The target is a tRNA-binding domain-containing protein.

Target sequence: MRVGVVADAQEFPEARRPAYRLWIDFGPLGVKRSSAQITHRYRPADLIGRSVVAVVNFPPKRIGPFVSEVLVLGAWNDAGEVILLHPDAPVAPGSKIG

Starting antibody Fv, with heavy (HC) and light (LC) chains each numbered sequentially: VH: QVQLQESGPGLVKPSETLSLTCTVSGFPVSFKSWHWVRQAPGKGLEWLGVIYGRLPTQYNTPFTSRLTISVDTSKNQFSLKLSSVTAADTAVYYCARSRGGAFDHWGQGTLVTVSS VL: EIVLTQSPDFQSVTPKEKVTITCRASQSVIDDLHWYQQKPDQSPKLLIKHASELASGIPSRFSGSGSGTDFTLTINSLEAEDAATYYCQQQNYLPFTFGQGTKLEIK

In silico complex, binder last:
Amino acid sequence: MRVGVVADAQEFPEARRPAYRLWIDFGPLGVKRSSAQITHRYRPADLIGRSVVAVVNFPPKRIGPFVSEVLVLGAWNDAGEVILLHPDAPVAPGSKIG
Amino acid sequence: QVQLQESGPGLVKPSETLSLTCTVSGFPVSFKSWHWVRQAPGKGLEWLGVIYGRLPTQYNTPFTSRLTISVDTSKNQFSLKLSSVTAADTAVYYCARSRGGAFDHWGQGTLVTVSS
Amino acid sequence: EIVLTQSPDFQSVTPKEKVTITCRASQSVIDDLHWYQQKPDQSPKLLIKHASELASGIPSRFSGSGSGTDFTLTINSLEAEDAATYYCQQQNYLPFTFGQGTKLEIK
Repeated sequence: MRVGVVADAQEFPEARRPAYRLWIDFGPLGVKRSSAQITHRYRPADLIGRSVVAVVNFPPKRIGPFVSEVLVLGAWNDAGEVILLHPDAPVAPGSKIG
Repeated sequence: QVQLQESGPGLVKPSETLSLTCTVSGFPVSFKSWHWVRQAPGKGLEWLGVIYGRLPTQYNTPFTSRLTISVDTSKNQFSLKLSSVTAADTAVYYCARSRGGAFDHWGQGTLVTVSS
Repeated sequence: EIVLTQSPDFQSVTPKEKVTITCRASQSVIDDLHWYQQKPDQSPKLLIKHASELASGIPSRFSGSGSGTDFTLTINSLEAEDAATYYCQQQNYLPFTFGQGTKLEIK
């Protein structure tokens, strides 16, 4: 698992469930794409520049016209909405999760 | 309609700081990532760096000690400062918006000449 | 750093011909490869994004293909207005890099 910084976020109308398309900067590991079901609490503008935690060792997976490469992590609140995980303080893109 | 326009001095003396501003109209700067790219006369394109909407920046390695990219959301602008310039920094400077990793909108470019 | 090598560096072409330009990446960029057109004294213009997706407002005579390390830009019936320099660009790894460019001229 690694820390990344959201470089871009777009609506994903082709997804079967409400989701965003994310492009995430992992520093030396490069920029990776993800489909994330985080539309309840977040809007694309809120995501740009945000740190996230992701599983980065997945093979690429096609979701409609989009290739997803990493899994962005969150926790469900009592309403069933995803809340994103992030470091408590700033860390470099690509930092390991221990 | 999204438009980007570079502005700043066209002539900068060696060892001084090159300073450019990109004014964005028709789109909020906080919603996408913004880049600076340059092109020396007769040469190819060179990526300088990016600012991700709010604050996180990434710079091309040769520029990490000299380059600062910043954003002013109240003016809907982002800026470039390149310190300690030499003749090798003479180029056309472009600002650009990225969307999904592709540069889908570019400014017209502004030539900056480094000369005494 | 990912090096993008374009071929050819220069090509003199006749209108109506099919033109093929290649871009080879030094390591896989999956489909994070984009193509730009730059006419003299103009800024670059996005043609193809993500290897094969035509950008908005771009004529259908332009197409892109490839994945991994080998990519191709095709112009199926060259028009005089297509005389320009073409660049590939990758965004999969930092620093983001461009190919050296391919200049097309009309005979």

All structures and outcomes described here are computational predictions, and none has been measured experimentally.

## Trial 1: HC F31G

HC F31, in CDR-H1, rests against A45 in a target helix. With glycine in its place, the Fv is predicted to bind far worse, and the starting design remains the reference. The variant cannot be placed reliably on the target, so its contacts are unknown. Losing the hydrophobic side chain, loosening the loop, or both may be responsible.

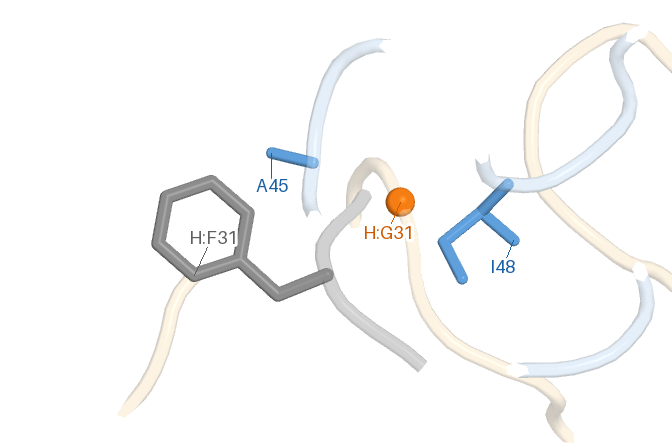
HC F31G is overlaid on the reference pose near target A45 and I48, with the old side chain gray, the new residue orange and the target residues blue. Here and below, any dashes link polar atoms that lie close in one sampled model; some don't hold up in repeat predictions, and the text doesn't count them.

## Trial 2: LC N92R

LC N92, in CDR-L3, forms a backbone-to-backbone hydrogen bond with V31 in a target strand. According to the prediction, N92R makes the Fv much better at holding the target, and this variant becomes the reference. Arginine keeps that bond, adds further hydrogen bonding to the V31 backbone and forms a salt bridge with target E69. These gains appear to outweigh its proximity to the positive charges of target K32 and R33.

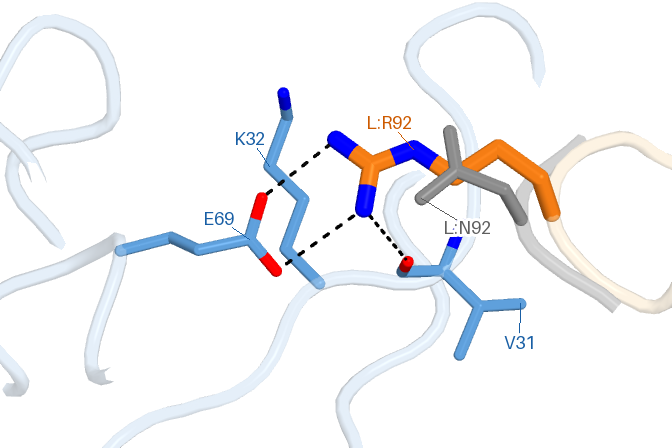
LC N92R is shown with target V31, K32 and E69.

## Trial 3: HC G53V

HC G53, in CDR-H2, only grazes I48 in a target loop. The G53V variant shows much poorer predicted binding and is dropped. Valine finds no stable contact. Although HC R54 replaces HC P56 against target G49, hydrogen bonds are lost from HC S33 to target A7 and from HC Q58 to target D25. A branched side chain probably distorts a loop that relies on glycine's size or backbone freedom.

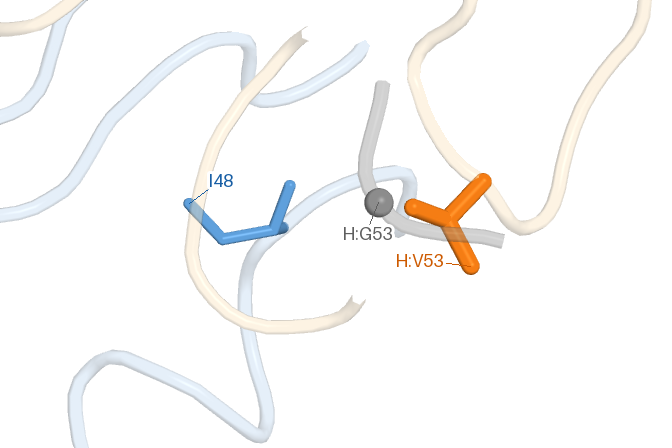
HC G53V is shown beside target I48.

## Trial 4: HC G53V/G100S

This trial pairs G53V, near target I48, with a replacement of HC G100 in CDR-H3, whose backbone hydrogen-bonds to target D8. Predicted affinity is far lower than that of the reference, which is retained. No reliable binding pose emerges. Because G53V alone is already very damaging, the effect of serine cannot be separated.

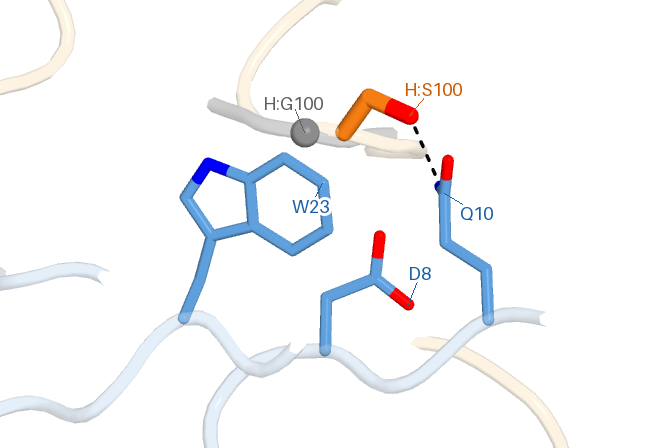
HC G100S is shown with target D8, Q10 and W23.

## Trial 5: HC L55G

HC L55, in CDR-H2, has no consistent contact with the target. The computed binding outlook for L55G is positive, and it joins LC N92R in the reference. Glycine makes no stable contact either, though LC R92 now lies farther from target R33. The contacts offer no direct explanation; removing an unused hydrophobic side chain or relaxing the loop may help.

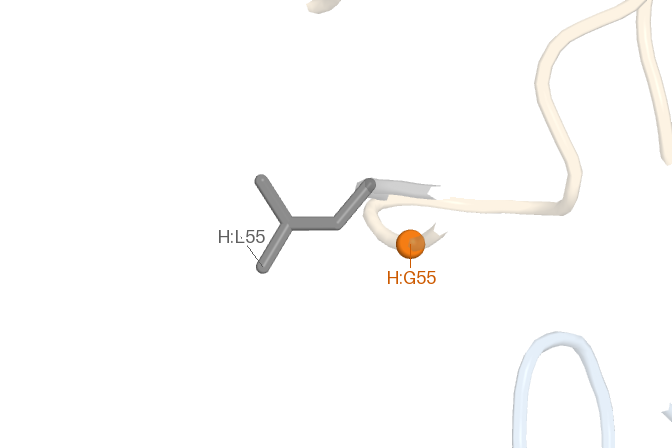
HC L55G is shown with no target residue close enough to be drawn.

## Trial 6: HC G100N

In the reference, the backbone of HC G100 hydrogen-bonds to target D8 and W23. With G100N, predicted binding deteriorates, so glycine stays. Asparagine keeps the bond to D8 but lies against W23 without hydrogen-bonding to it. A side chain here may hinder the loop's close approach to the target strands.

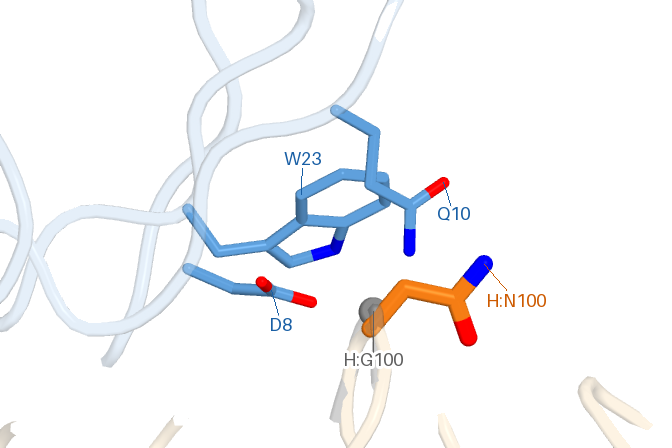
HC G100N is shown with target D8, Q10 and W23.

## Trial 7: HC S33Q/LC R92L

HC S33, in CDR-H1, hydrogen-bonds to the backbone of target A7, while LC R92 engages target V31 and E69. The S33Q/R92L variant is predicted to bind far worse and is not kept. Glutamine leaves A7 for target D8, and neighbouring HC K32 loses its contacts with target D8 and A9. Leucine retains only the backbone pairing with V31, and LC D32 now sits near the like charge of E69. The lost polar interactions probably matter, but neither replacement can be blamed alone.

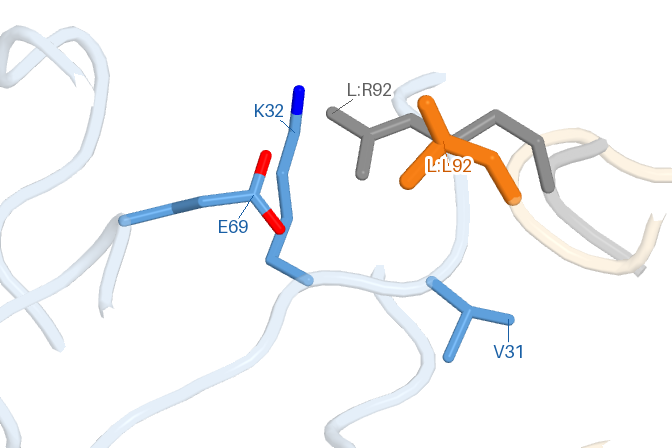
LC R92L is shown with target V31, K32 and E69.

## Trial 8: LC D31W

LC D31, in CDR-L1, forms a salt bridge with target R33. In the prediction, D31W leaves the Fv about as good at holding the target, and the reference is unchanged. Tryptophan gives up the salt bridge and settles against target V67. The hydrophobic contact may offset the loss, or the bridge may contribute little.

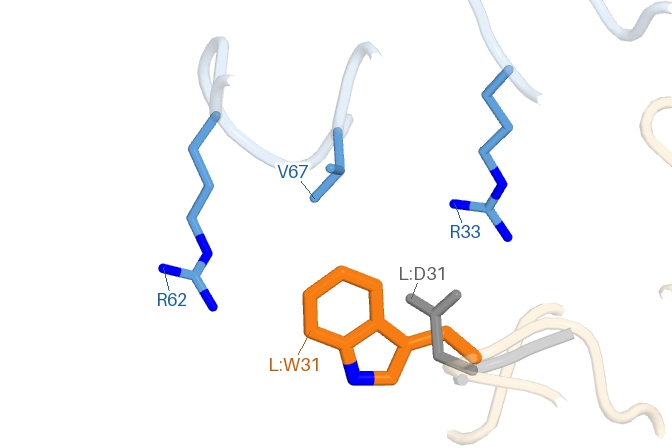
LC D31W is shown with target R33, R62 and V67.

## Trial 9: HC S33T

This replacement adds a methyl group to HC S33, the hydrogen-bond partner of the target A7 backbone. The variant shows essentially unchanged predicted binding and is not adopted. Threonine preserves the bond, presumably through its similarly placed hydroxyl. HC K32 again loses its contacts with target D8 and A9, which suggests that their loss alone does not explain trial 7.

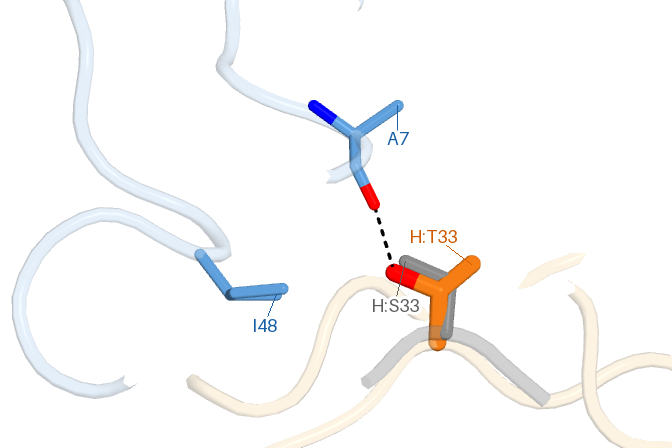
HC S33T is shown with target A7 and I48.

## Trial 10: LC R92I/F96S

Both CDR-L3 residues contact target V31, and LC R92 also pairs with target E69. Computed affinity for R92I/F96S is lower than for the reference, which stands. Isoleucine keeps only the backbone pairing with V31, serine makes no lasting contact, and the salt bridge from LC D32 to target R33 disappears. Losing arginine's interactions is a plausible cause given trial 2, although serine may contribute.

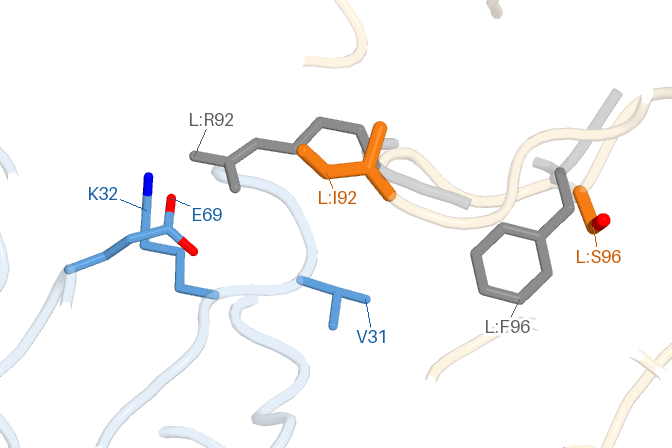
LC R92I/F96S is shown with target V31, K32 and E69.

## Trial 11: HC Y52M

HC Y52, in CDR-H2, lies across target strand residues V5, A7 and D25 and hydrogen-bonds to D25. The predicted binding outlook for Y52M is negative, and tyrosine is retained. Methionine touches the same residues but lacks the hydrogen bond. Covering this patch with a flexible hydrophobic chain seems insufficient to replace a ring whose hydroxyl can satisfy the aspartate.

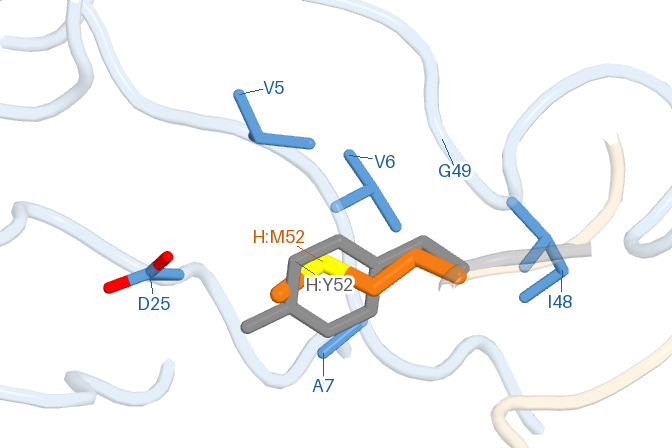
HC Y52M is shown with target residues including V5, A7 and D25.

## Trial 12: HC Y52L

Leucine now replaces the same tyrosine over target V5, A7 and D25. Modelled binding deteriorates sharply, and the reference stays. Leucine contacts target A7 and G49 but misses V5 and D25. HC S33 and Q58 also lose their hydrogen bonds, and HC P56 leaves target V5. The shorter, branched side chain apparently unsettles its neighbours, which could explain a larger penalty than methionine's.

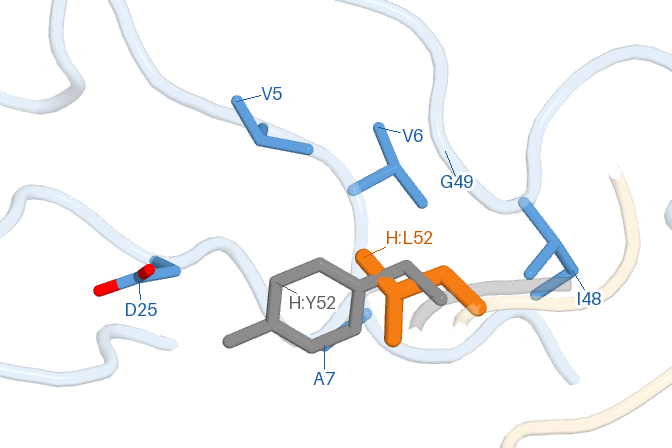
HC Y52L is shown with target residues including V5, A7, D25 and G49.

## Trial 13: LC F96W

LC F96 sits against target V31. The F96W variant is predicted to bind about as well as the reference and is not carried forward. Despite its larger ring, tryptophan only brushes V31, suggesting that close packing here contributes little.

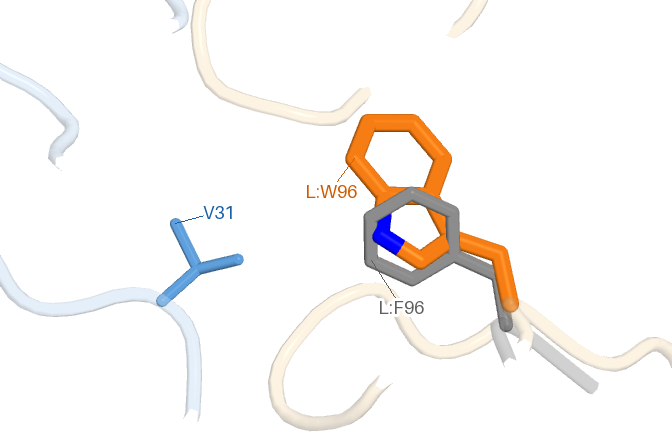
LC F96W is shown beside target V31.

## Trial 14: HC Q58R/LC F96I

HC Q58, in CDR-H2, hydrogen-bonds to target D25, and LC F96 contacts target V31. According to the prediction, Q58R/F96I makes the Fv better at holding the target, and both replacements enter the reference. Arginine forms a salt bridge with D25, while isoleucine has no stable contact. Target R33 loses its bridge to LC D32 and lies near LC R92 again. Charge pairing with D25 is the likeliest source of the gain, but neither replacement is tested alone.

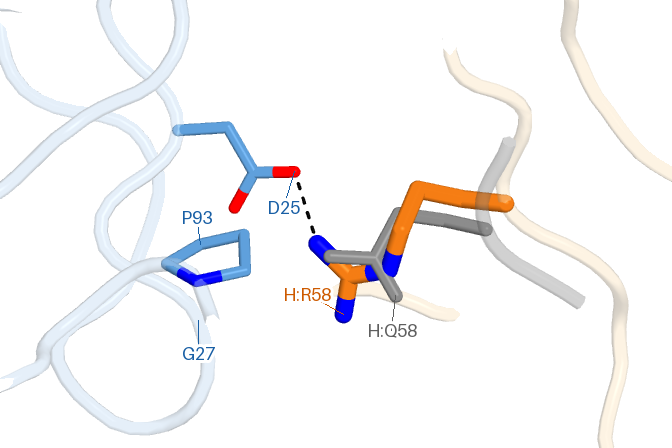
HC Q58R is shown with target D25, G27 and P93.

## Trial 15: HC R54M

HC R54, in CDR-H2, makes only glancing contact with target A45. The R54M variant shows about the same predicted binding, so arginine remains. Methionine has no persistent contact, and the salt bridge between LC D32 and target R33 returns. Neither that bridge nor the charge at HC position 54 appears decisive.

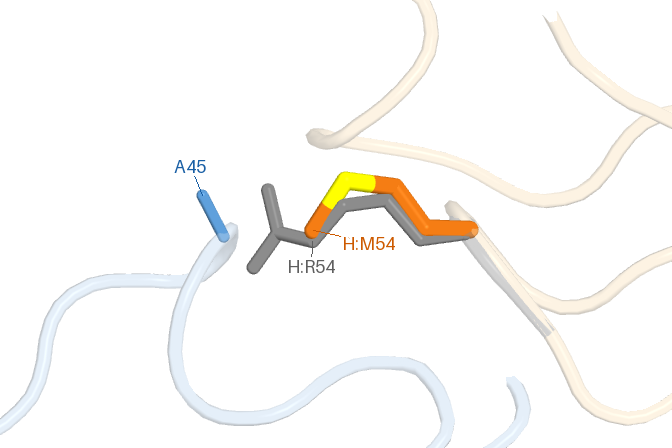
HC R54M is shown beside target A45.

## Trial 16: HC F31V

This replacement shrinks HC F31, which rests on target A45. Predicted affinity is similar to that of the reference, which is kept. Valine maintains the A45 contact. Together with trial 1, this suggests that the position needs a side chain, but that a modest hydrophobic one suffices.

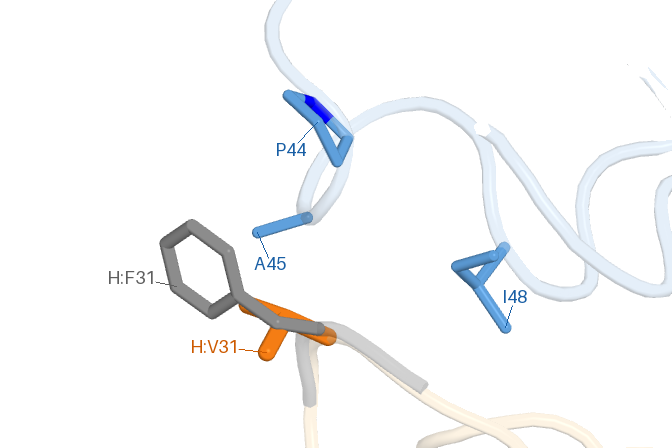
HC F31V is shown with target P44, A45 and I48.

## Trial 17: LC I30L

LC I30, in CDR-L1, lightly touches target R33 and E69. The computed binding outlook for I30L is neutral, and isoleucine stays. Leucine makes the same marginal contacts, as might be expected for an exchange of similar side chains at the edge of an interface.

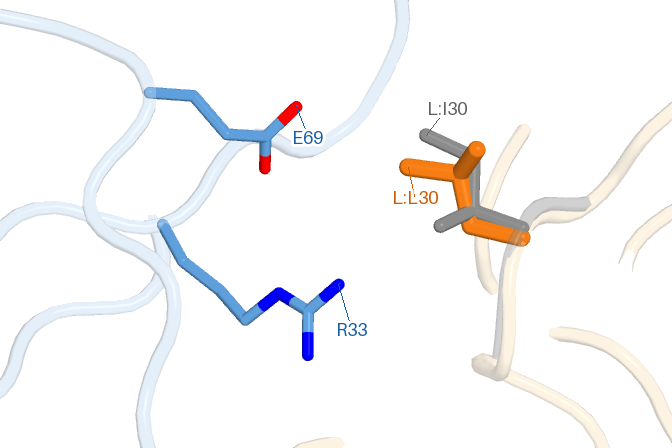
LC I30L is shown with target R33 and E69.

## Trial 18: HC R58K/LC L94R

HC R58 forms a salt bridge with target D25, which LC L94 in CDR-L3 only skims. With R58K/L94R, predicted binding deteriorates, and the reference is retained. Lysine preserves the bridge, while the new arginine merely grazes target A7, D25 and V31. The contacts do not explain the decline. Lysine may pair less favourably, or the added positive charge may lack a good partner.

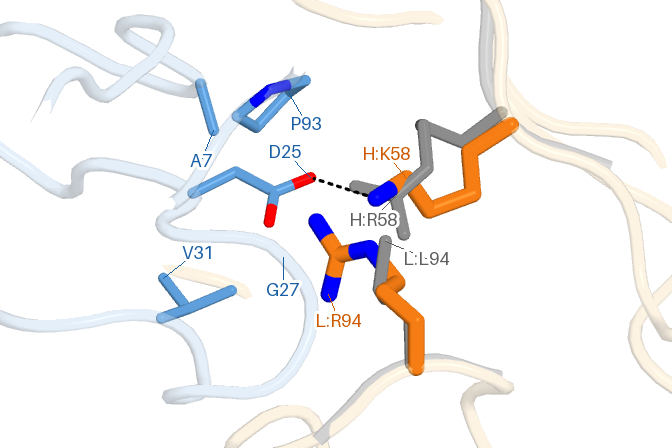
HC R58K/LC L94R is shown with target residues including A7, D25 and V31.

## Overall design and target preferences

The best design carries HC L55G/Q58R and LC N92R/F96I. It is predicted to bind far better than the starting Fv, with a confidently modelled interface.

Final sequence: VH: QVQLQESGPGLVKPSETLSLTCTVSGFPVSFKSWHWVRQAPGKGLEWLGVIYGRGPTRYNTPFTSRLTISVDTSKNQFSLKLSSVTAADTAVYYCARSRGGAFDHWGQGTLVTVSS VL: EIVLTQSPDFQSVTPKEKVTITCRASQSVIDDLHWYQQKPDQSPKLLIKHASELASGIPSRFSGSGSGTDFTLTINSLEAEDAATYYCQQQRYLPITFGQGTKLEIK

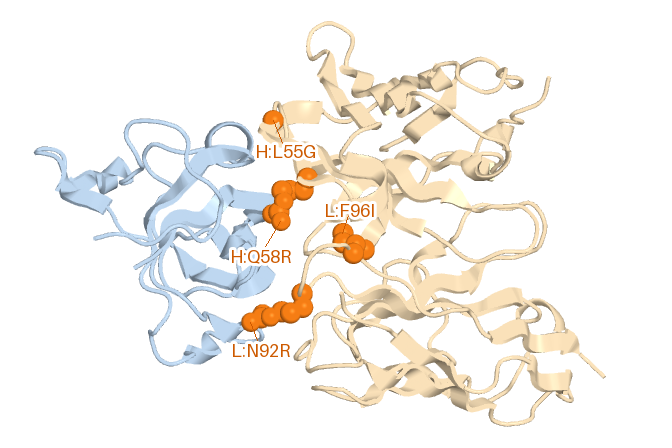
The final complex is shown with the target pale blue, the Fv pale orange and the side chains that differ from the start as orange spheres.

The predictions favour a binder that hydrogen-bonds to the backbone of the target's strands and places positive charges beside its acidic residues. Arginine at LC 92 does both, engaging target V31 and E69, and gives the clearest gain from a single replacement. Arginine at HC 58 complements target D25, although its support comes from paired replacements. HC 52 is best served by tyrosine, which covers target V5 and A7 while hydrogen-bonding to D25.

Around these positions, the predictions favour a small hydroxyl side chain at HC 33 for the target A7 backbone, and a hydrophobic one at HC 31 for target A45. Glycine is preferred at HC 53, 55 and 100 over the alternatives tried. HC P56, HC R99 and LC Y93 also lie against the target but are untested. HC 54 and LC 30, 31 and 96 each tolerate a replacement with little predicted effect.

The changes to avoid, on these predictions, are adding bulk at HC 53 or 100, removing the side chain at HC 31, and exchanging HC Y52 or, probably, LC R92 for a purely hydrophobic residue that cannot pair with the target's carboxylates.